The target was a minor tail protein from Caudoviricetes, the tailed bacteriophages, and the sequence used may represent only one domain of it. The binding site spanned a helical stretch, neighbouring strands and nearby loops, with both charged and hydrophobic side chains on display. The binder was an antibody Fv, made of heavy and light variable domains.

Target sequence: MSLEEVENTRMIRTEHGWIPEPELDPAWPDLVKLRWNAALIRDETGLSVTVHEANYSIGGVQQTGWYSVRLRYGMTSSVSVAHSYDSAWTYLNGIRAGAQAVQNQ

Starting design: VH: EVQLVESGGGLIQPGGSLRLSCAASGLFIDDYDMHWVRQAPGKGLEWVSVLYDSGKTYYADSVKGRFTISRNNSKNTLYLQMNSLRAEDTAIYYCARDFGLGLDSWGQGTLVTVSS VL: DIQMTQSPSSVSASVGDRVTITCRASQGISSYLAWYQQKPGKAPQLLIYAASRLKSGVPPRFSGSGSGTDFTLTITSLQPEDFASYYCQQVNYGGPKTFGGGTKVEIK

A model of the two together, with the target as the first chain:
Amino acid sequence: MSLEEVENTRMIRTEHGWIPEPELDPAWPDLVKLRWNAALIRDETGLSVTVHEANYSIGGVQQTGWYSVRLRYGMTSSVSVAHSYDSAWTYLNGIRAGAQAVQNQ
Amino acid sequence: EVQLVESGGGLIQPGGSLRLSCAASGLFIDDYDMHWVRQAPGKGLEWVSVLYDSGKTYYADSVKGRFTISRNNSKNTLYLQMNSLRAEDTAIYYCARDFGLGLDSWGQGTLVTVSS
Amino acid sequence: DIQMTQSPSSVSASVGDRVTITCRASQGISSYLAWYQQKPGKAPQLLIYAASRLKSGVPPRFSGSGSGTDFTLTITSLQPEDFASYYCQQVNYGGPKTFGGGTKVEIK
């Protein structure tokens, strides 16, 4: 990775310090990209986080491109409101950051 | 510590029916796309069916109309209902979890033998 | 359904050899290709996803390449534990997930 590529790469926090945000294939469908981020969060934090296509309707018409994030807590779960791709990505990163903050306390 | 445990295999005559079960632990099956894959003795892997977390299903052409994939979320169990069984359906049947880009957890398999 | 043509069907090789296995899809599948290893009497294990990305814990002597229709799995220095059968699978979202016919890697 060149110095310029490092400067343009978002960084994420892990138990081993800061690393570059994983390289994404821009040709992957948005759902696949989100699920890959969720898989990293599961590996890094142990949280049972998954991403799903969301039910989102405008005028009774189901919309594509909306996602929900599910967290499992033993026998219970929470499911987020419907997010766009960018919102879901940010939401996942917030979950990562929150889990890492608790681990550092 | 993900475990997938298949059951329900056995010996059945042609035209018969069987229901396979796949009990999951260490994951919730409605969080992931779930698959059945089979392997005839001494042969390669053959994809059979997928149940997407959304509930949508797809089947291999060789089993369409005869096999039905389903799940019971409260029992955390995936099923394969196999009807009108034929000799060519003889195989070890595996269930598998799809992490999004491939099947990263597999059960041990259950043997189905279709013979007169 | 997308047909996956895998070759060779078998290869005899010695420890230390370089082994190359190919997979061809009947239509473009971008990088939606997975590779699996299966040892006798065991369930398959995922080696490579997205054509070229190693699953966690897979030794770096394994590598994958390709996009579109033509894909390759390479083992750069065959070890005794690598004698197994290998399968490719197309994993396009929203449809069937067909396997290649398999390649048996045998000790020479």

All structures and changes in binding described here came from computer prediction, not from experiment. Binder residues carry the prefix H: (heavy) or L: (light), and unprefixed residues belong to the target. Numbering runs sequentially along each chain rather than following an antibody scheme.

In the starting model, heavy-chain aspartates formed salt bridges with R35 on the helix and with R70 and R72 on a strand. H:L101 and several light-chain residues gathered around W28. Each trial mutated the best design so far, called the parent, and was compared with it.

Trial 1 combined H:D31L with L:A50W, and predicted binding was sharply reduced. H:D31, in CDR-H1, had lain against T50 and formed salt bridges with R70 and R72, while L:A50, in CDR-L2, had rested on W28. Leucine cannot pair with arginine, and tryptophan needs far more room than alanine. Either could have been responsible, but the model gave no reliable pose to inspect.

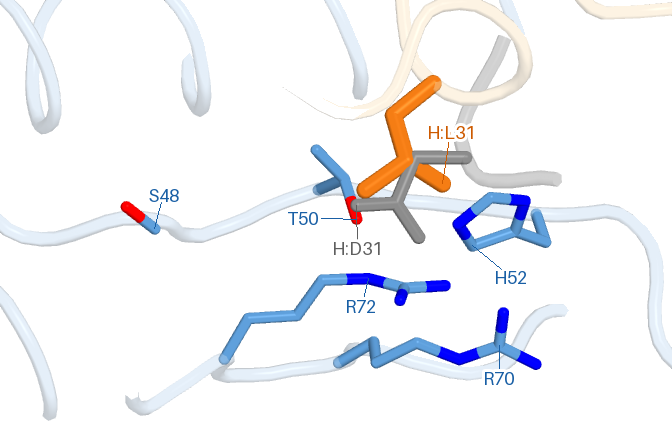
H:D31L near T50, R70 and R72, with the old side chain in gray, the new one in orange and target residues in blue. Here and below, any dashes link polar atoms that lie close in one sampled model; some don't hold up in repeat predictions, and the text doesn't count them.

With H:D53E, L:S30A and L:Y49Q in trial 2, predicted binding was essentially unchanged. The longer glutamate in CDR-H2 kept the salt bridge to R35 and the hydrogen bond to H52, suggesting that either acid could serve there. Glutamine at framework position L:49 still touched W36 but lacked the tyrosine's hydrogen bond, and L:30 stayed at the fringe. The starting design remained the parent.

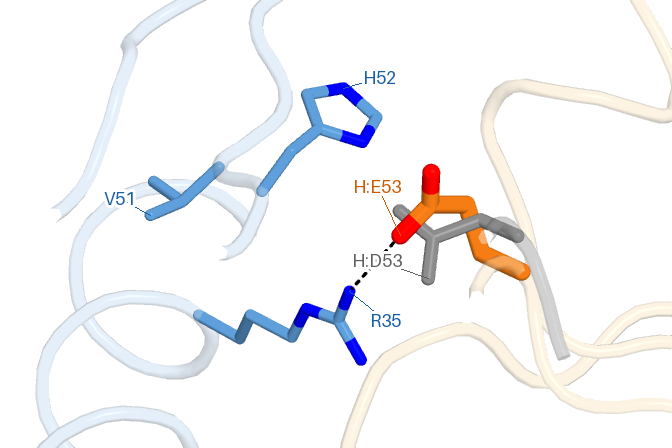
H:D53E beside R35, V51 and H52.

Trial 3 paired H:D53N with L:Y32R, which reduced predicted binding. The neutral asparagine offered R35 a hydrogen bond in place of a salt bridge and let go of H52. In CDR-L1, arginine still lay on W28 but lost the tyrosine's contact with P29. Both the missing negative charge and the new positive one beside a nonpolar surface were plausible costs.

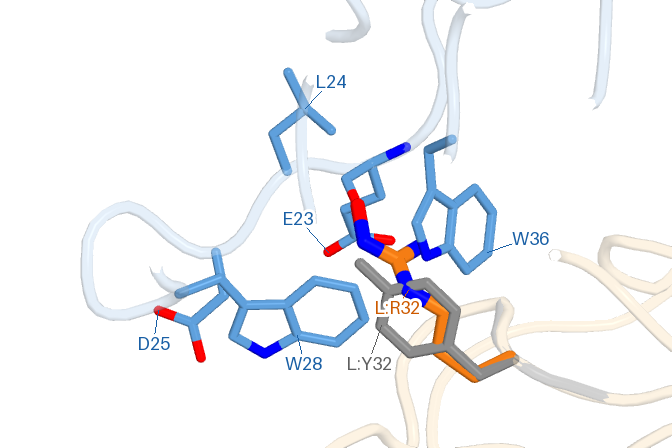
L:Y32R near D25, W28 and W36, with the old binder overlaid on the new pose.

Trial 4 introduced H:D30E, H:F99M and L:R53M, and predicted binding improved. H:E30 kept a salt bridge to R72 but not to R70, and H:M99 in CDR-H3 only grazed the helix. L:R53 had touched W28 and hydrogen-bonded to the E23 backbone, whereas methionine settled against P22. An uncharged side chain may have suited that spot, but hydrogen bonds to R42 and W36 also disappeared, so the contacts did not clearly explain the gain. All three mutations were carried forward.

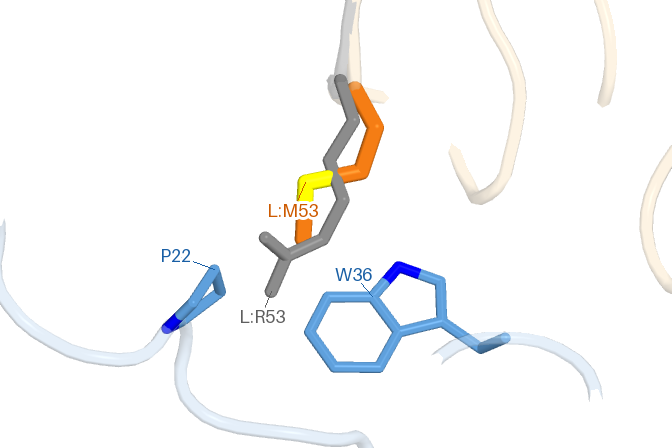
L:R53M beside P22 and W36, with the old binder overlaid on the new pose.

In trial 5, H:F28Y and L:Y32N together improved predicted binding. The tyrosine in CDR-H1 retained the ring's contact with R72 and added a hydrogen bond to the G74 backbone, a natural use for its hydroxyl. L:N32 exchanged packing against W28 and V32 for a hydrogen bond to W28. Their contributions could not be separated, and both entered the parent.

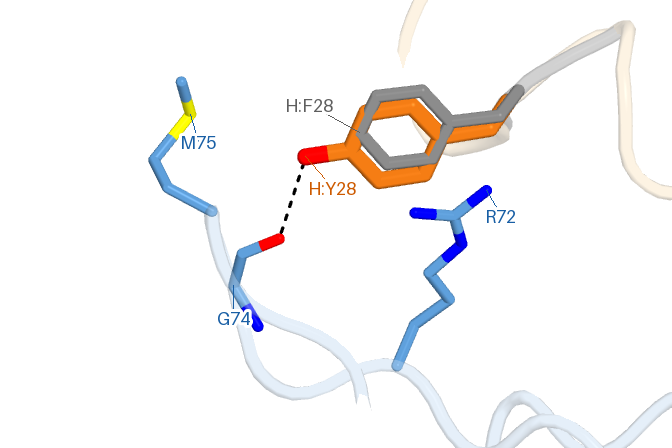
H:F28Y next to R72, G74 and M75.

Trial 6 tested H:L101R, L:S30T and L:N32G, and predicted binding was greatly reduced. H:L101, in CDR-H3, had nestled among W28, V32 and W36. Arginine left that hydrophobic patch for A39 and a salt bridge with D43. Glycine at L:32 lost its hold on W28, although L:T30 gained a hydrogen bond to it. The new polar contacts apparently could not make up for what had been given up.

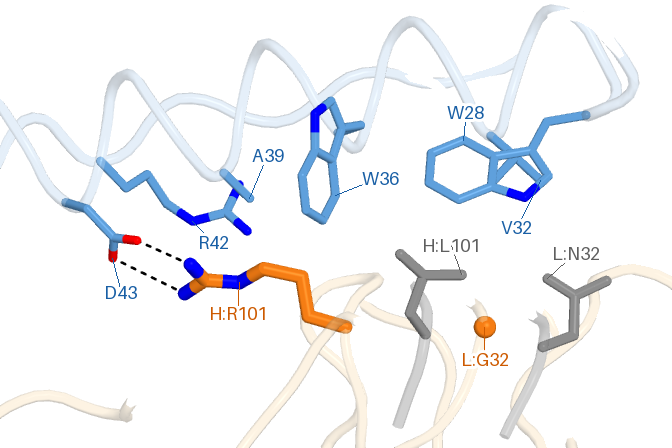
H:L101R and L:N32G among W28, V32, W36, A39 and D43.

For H:Y28F, H:D31G and L:Y93H in trial 7, predicted binding was heavily reduced. The mutations removed the hydroxyl that had reached G74, the acid that had paired with R70 and R72, and the CDR-L3 tyrosine that had covered L31 and V32. No dependable pose emerged. Since earlier parents had managed with H:F28, the other two changes were the likelier causes.

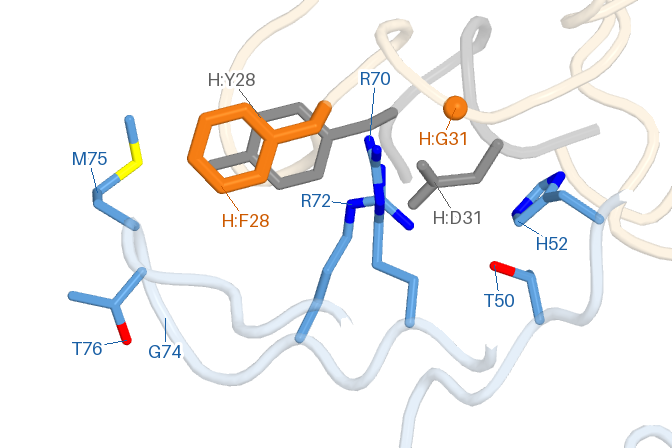
H:D31G and H:Y28F near T50, R70, R72 and G74.

Trial 8 brought together H:D33T, H:D53G and L:Y49A, and predicted binding was severely reduced. Both aspartates, one in CDR-H1 and one in CDR-H2, had formed salt bridges with R35, while L:Y49 had only brushed W36 and L40. Stripping R35 of its acidic partners seemed the most probable explanation, though the model could not place the binder with confidence.

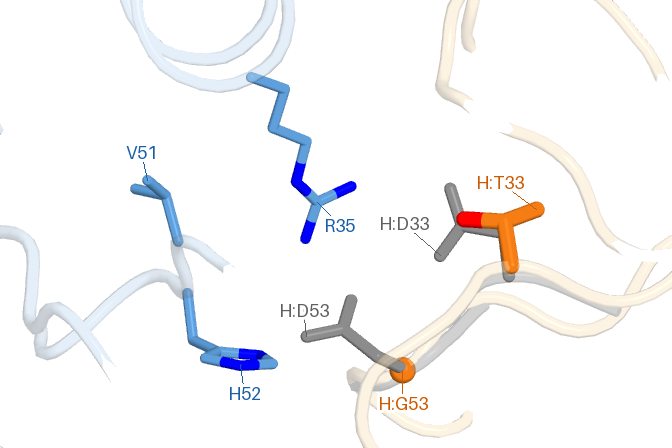
H:D53G and H:D33T near R35 and H52, with the variant overlaid on the earlier design's pose.

The mutations in trial 9 were H:L101K, L:Y49F and L:Y93N, which greatly reduced predicted binding. The leucine and L:Y93 had between them covered W28, L31, V32 and W36. Lysine and asparagine would be poor partners for that nonpolar surface, whereas L:Y49F merely removed a hydroxyl. This reading rested on the parent's contacts, as the variant's pose was uncertain.

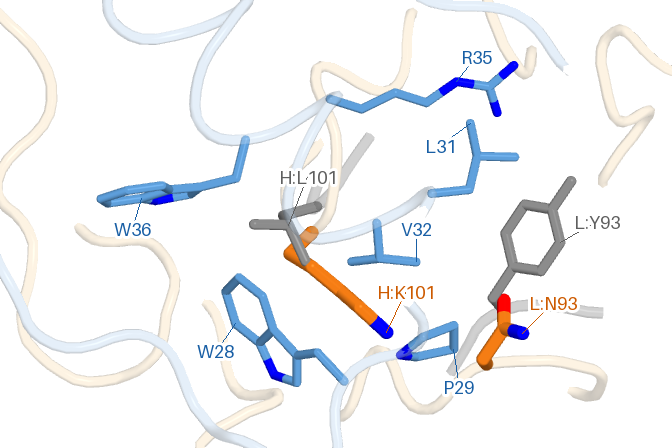
H:L101K and L:Y93N around W28, L31, V32 and W36.

Trial 10, with L:S30M and L:S56H, left predicted binding about the same. Methionine traded the serine's hydrogen bond to D25 for packing along D25, A27 and W28. In CDR-L2, where serine had scarcely reached D43, histidine touched both E15 and D43. Meanwhile H:D31 slipped off T50 and H:L101 off V32, so the gains and losses may have cancelled. Neither mutation was kept.

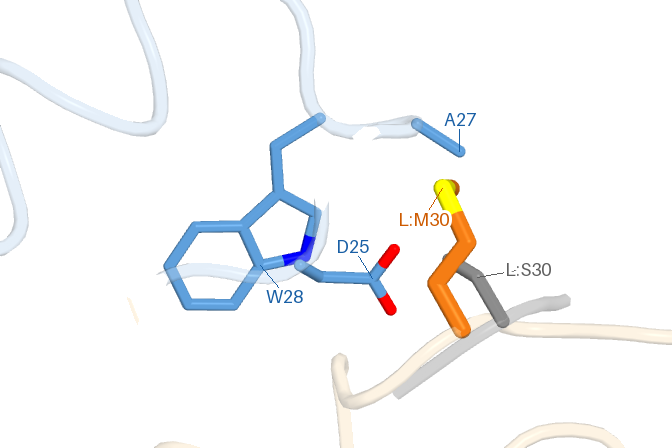
L:S30M alongside D25, A27 and W28.

Trial 11 made the single mutation L:S31F, and predicted binding was sharply reduced. This CDR-L1 serine had hydrogen-bonded to D25, with its backbone taking part as well. Phenylalanine lay against E23, L24 and W28 but lost those bonds, and the contacts of H:L101 with V32 and L:A50 with W28 also vanished. The position appeared to need a small polar residue, with a bulky ring disturbing the fit nearby.

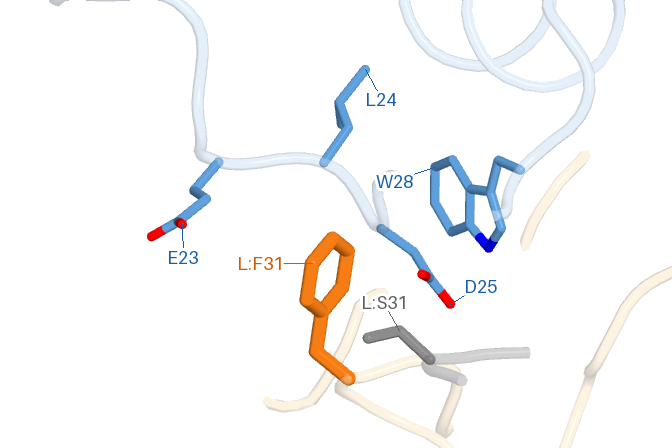
L:S31F beside E23, L24, D25 and W28.

Trial 12 changed only the next residue, with L:N32L, and predicted binding improved. Leucine gave up the asparagine's hydrogen bond to W28 and packed against that tryptophan instead. L:S31 now supplied a hydrogen bond to W28, and L:M53 reached W36. A medium-sized hydrophobic side chain seemed to suit the indole ring while a neighbour took over the polar role. This design became the parent.

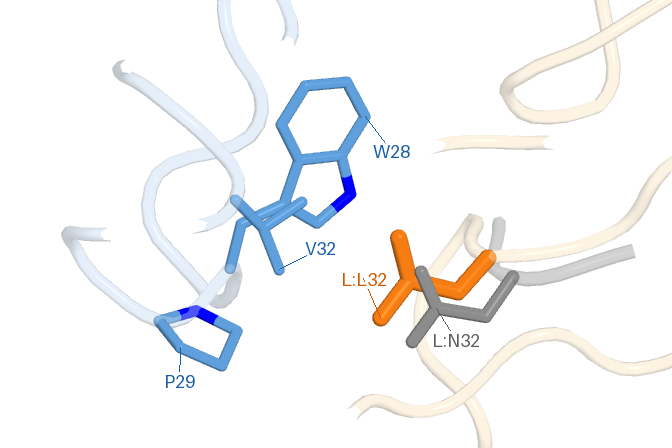
L:N32L near W28, P29 and V32.

In trial 13, H:Y28R, H:D31N and H:L101D drastically reduced predicted binding. They put a positive charge where tyrosine had lain on R72, neutralized the acid serving R70 and R72, and placed a negative charge where leucine had met W28, V32 and W36. Each was a plausible mismatch, and without a trustworthy pose none could be singled out.

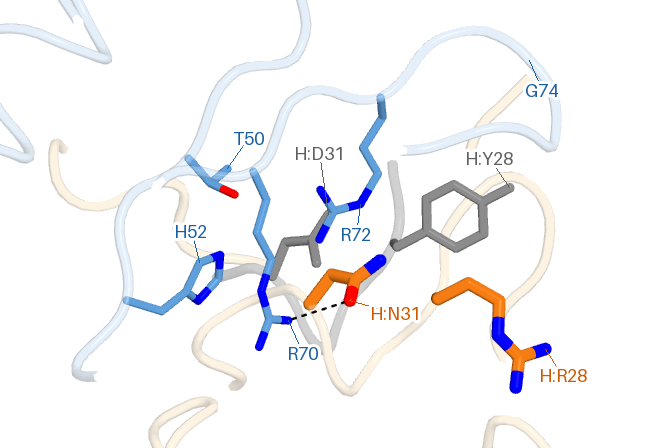
H:D31N and H:Y28R near T50, R70 and R72.

Trial 14 combined H:G100D, H:L101R and L:K55Y, and predicted binding was reduced. Where glycine had hardly touched R35, H:D100 formed salt bridges with R35 and R42. H:R101 paired with D43 and touched W36 and A39 but abandoned W28 and V32, while L:Y55 lost the lysine's salt bridge to D43. The decline was milder than in trial 6, perhaps helped by the new aspartate, although the parents and accompanying mutations differed.

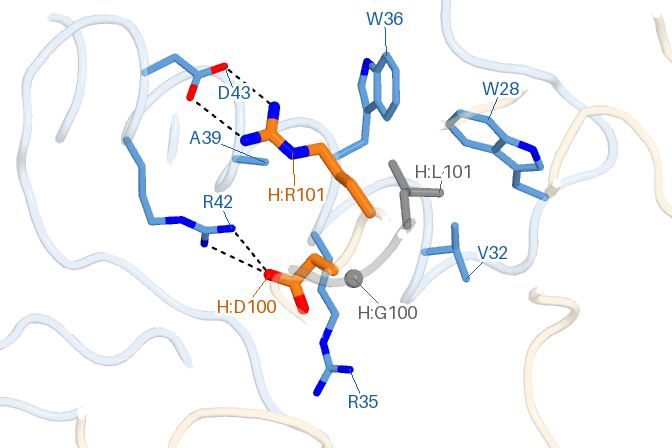
H:L101R and H:G100D among W28, V32, R35, W36, R42 and D43.

H:E30S and L:Y93F, tested in trial 15, reduced predicted binding. Serine, short and uncharged, could not maintain the glutamate's salt bridge with R72. Phenylalanine differed from tyrosine only by a hydroxyl, yet it rested on P29 instead of L31 and V32. Either the lost charge pair or the altered ring contacts could have accounted for the result.

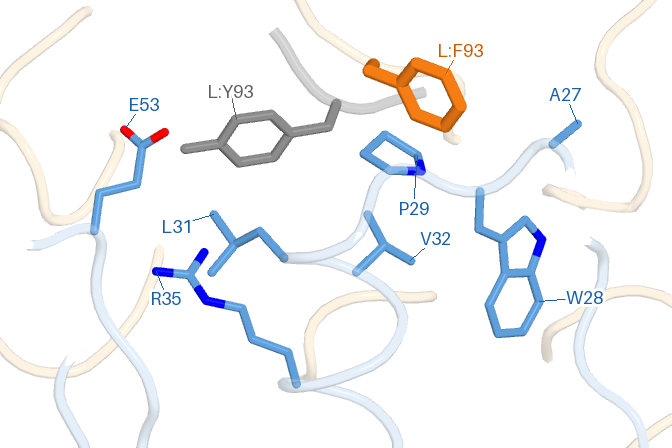
L:Y93F near P29, L31 and V32.

Trial 16 paired H:E30D with H:L101S, and predicted binding was greatly reduced. The aspartate formed salt bridges with R70 and R72, as it had in the starting design. Serine at H:101 made no lasting contact, leaving the leucine's place among W28, V32 and W36 empty, and L:M53 also lost W36. That missing hydrophobic packing was the likelier cause.

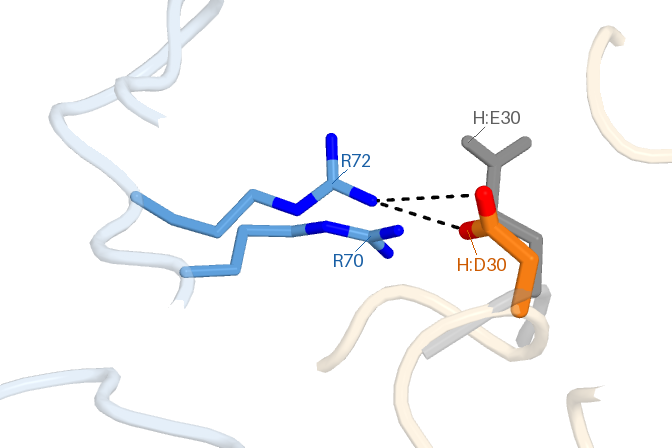
H:E30D beside R70 and R72.

The best design overall was the one from trial 12, which differed from the start by H:F28Y, H:D30E, H:F99M, L:Y32L and L:R53M. Its predicted binding was greatly improved over the starting design, and its interface was modelled with confidence.

Final design: VH: EVQLVESGGGLIQPGGSLRLSCAASGLYIEDYDMHWVRQAPGKGLEWVSVLYDSGKTYYADSVKGRFTISRNNSKNTLYLQMNSLRAEDTAIYYCARDMGLGLDSWGQGTLVTVSS VL: DIQMTQSPSSVSASVGDRVTITCRASQGISSLLAWYQQKPGKAPQLLIYAASMLKSGVPPRFSGSGSGTDFTLTITSLQPEDFASYYCQQVNYGGPKTFGGGTKVEIK

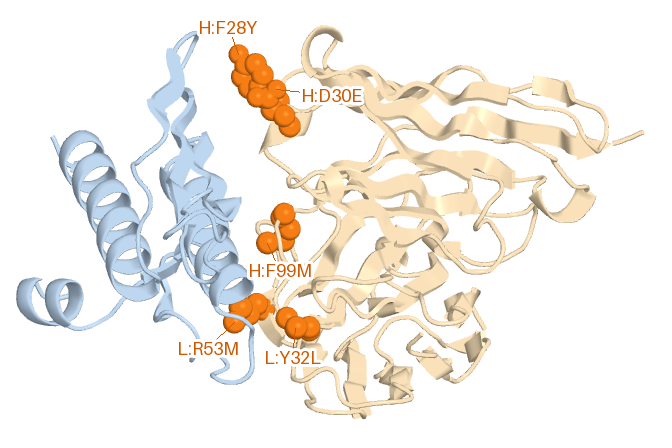
The final complex, with the target in pale blue, the binder in pale orange and side chains that differ from the start as orange spheres.

For this target, the predictions favor acids facing the arginines: H:D31 for R70 and R72, H:E30 for R72, and H:D33 with aspartate or glutamate at H:53 for R35. They also favor nonpolar cover over W28, L31, V32 and W36, supplied by H:L101, L:L32 and L:Y93, with a small polar serine at L:31 to hydrogen-bond with D25. H:Y28 against R72, L:M53 against P22 and W36, and L:K55 paired with D43 completed the preferred arrangement, though none was tested alone.

The changes to avoid, by these predictions, are neutralizing those acids, putting a charged or small polar residue at H:101, and placing a bulky ring at L:31. Only the preferences at L:31 and L:32 came from single mutations, and the rest were inferred from combinations. Extra contacts at the rim did not by themselves improve predicted binding, so the charge pairs and the hydrophobic patch are the features to preserve first.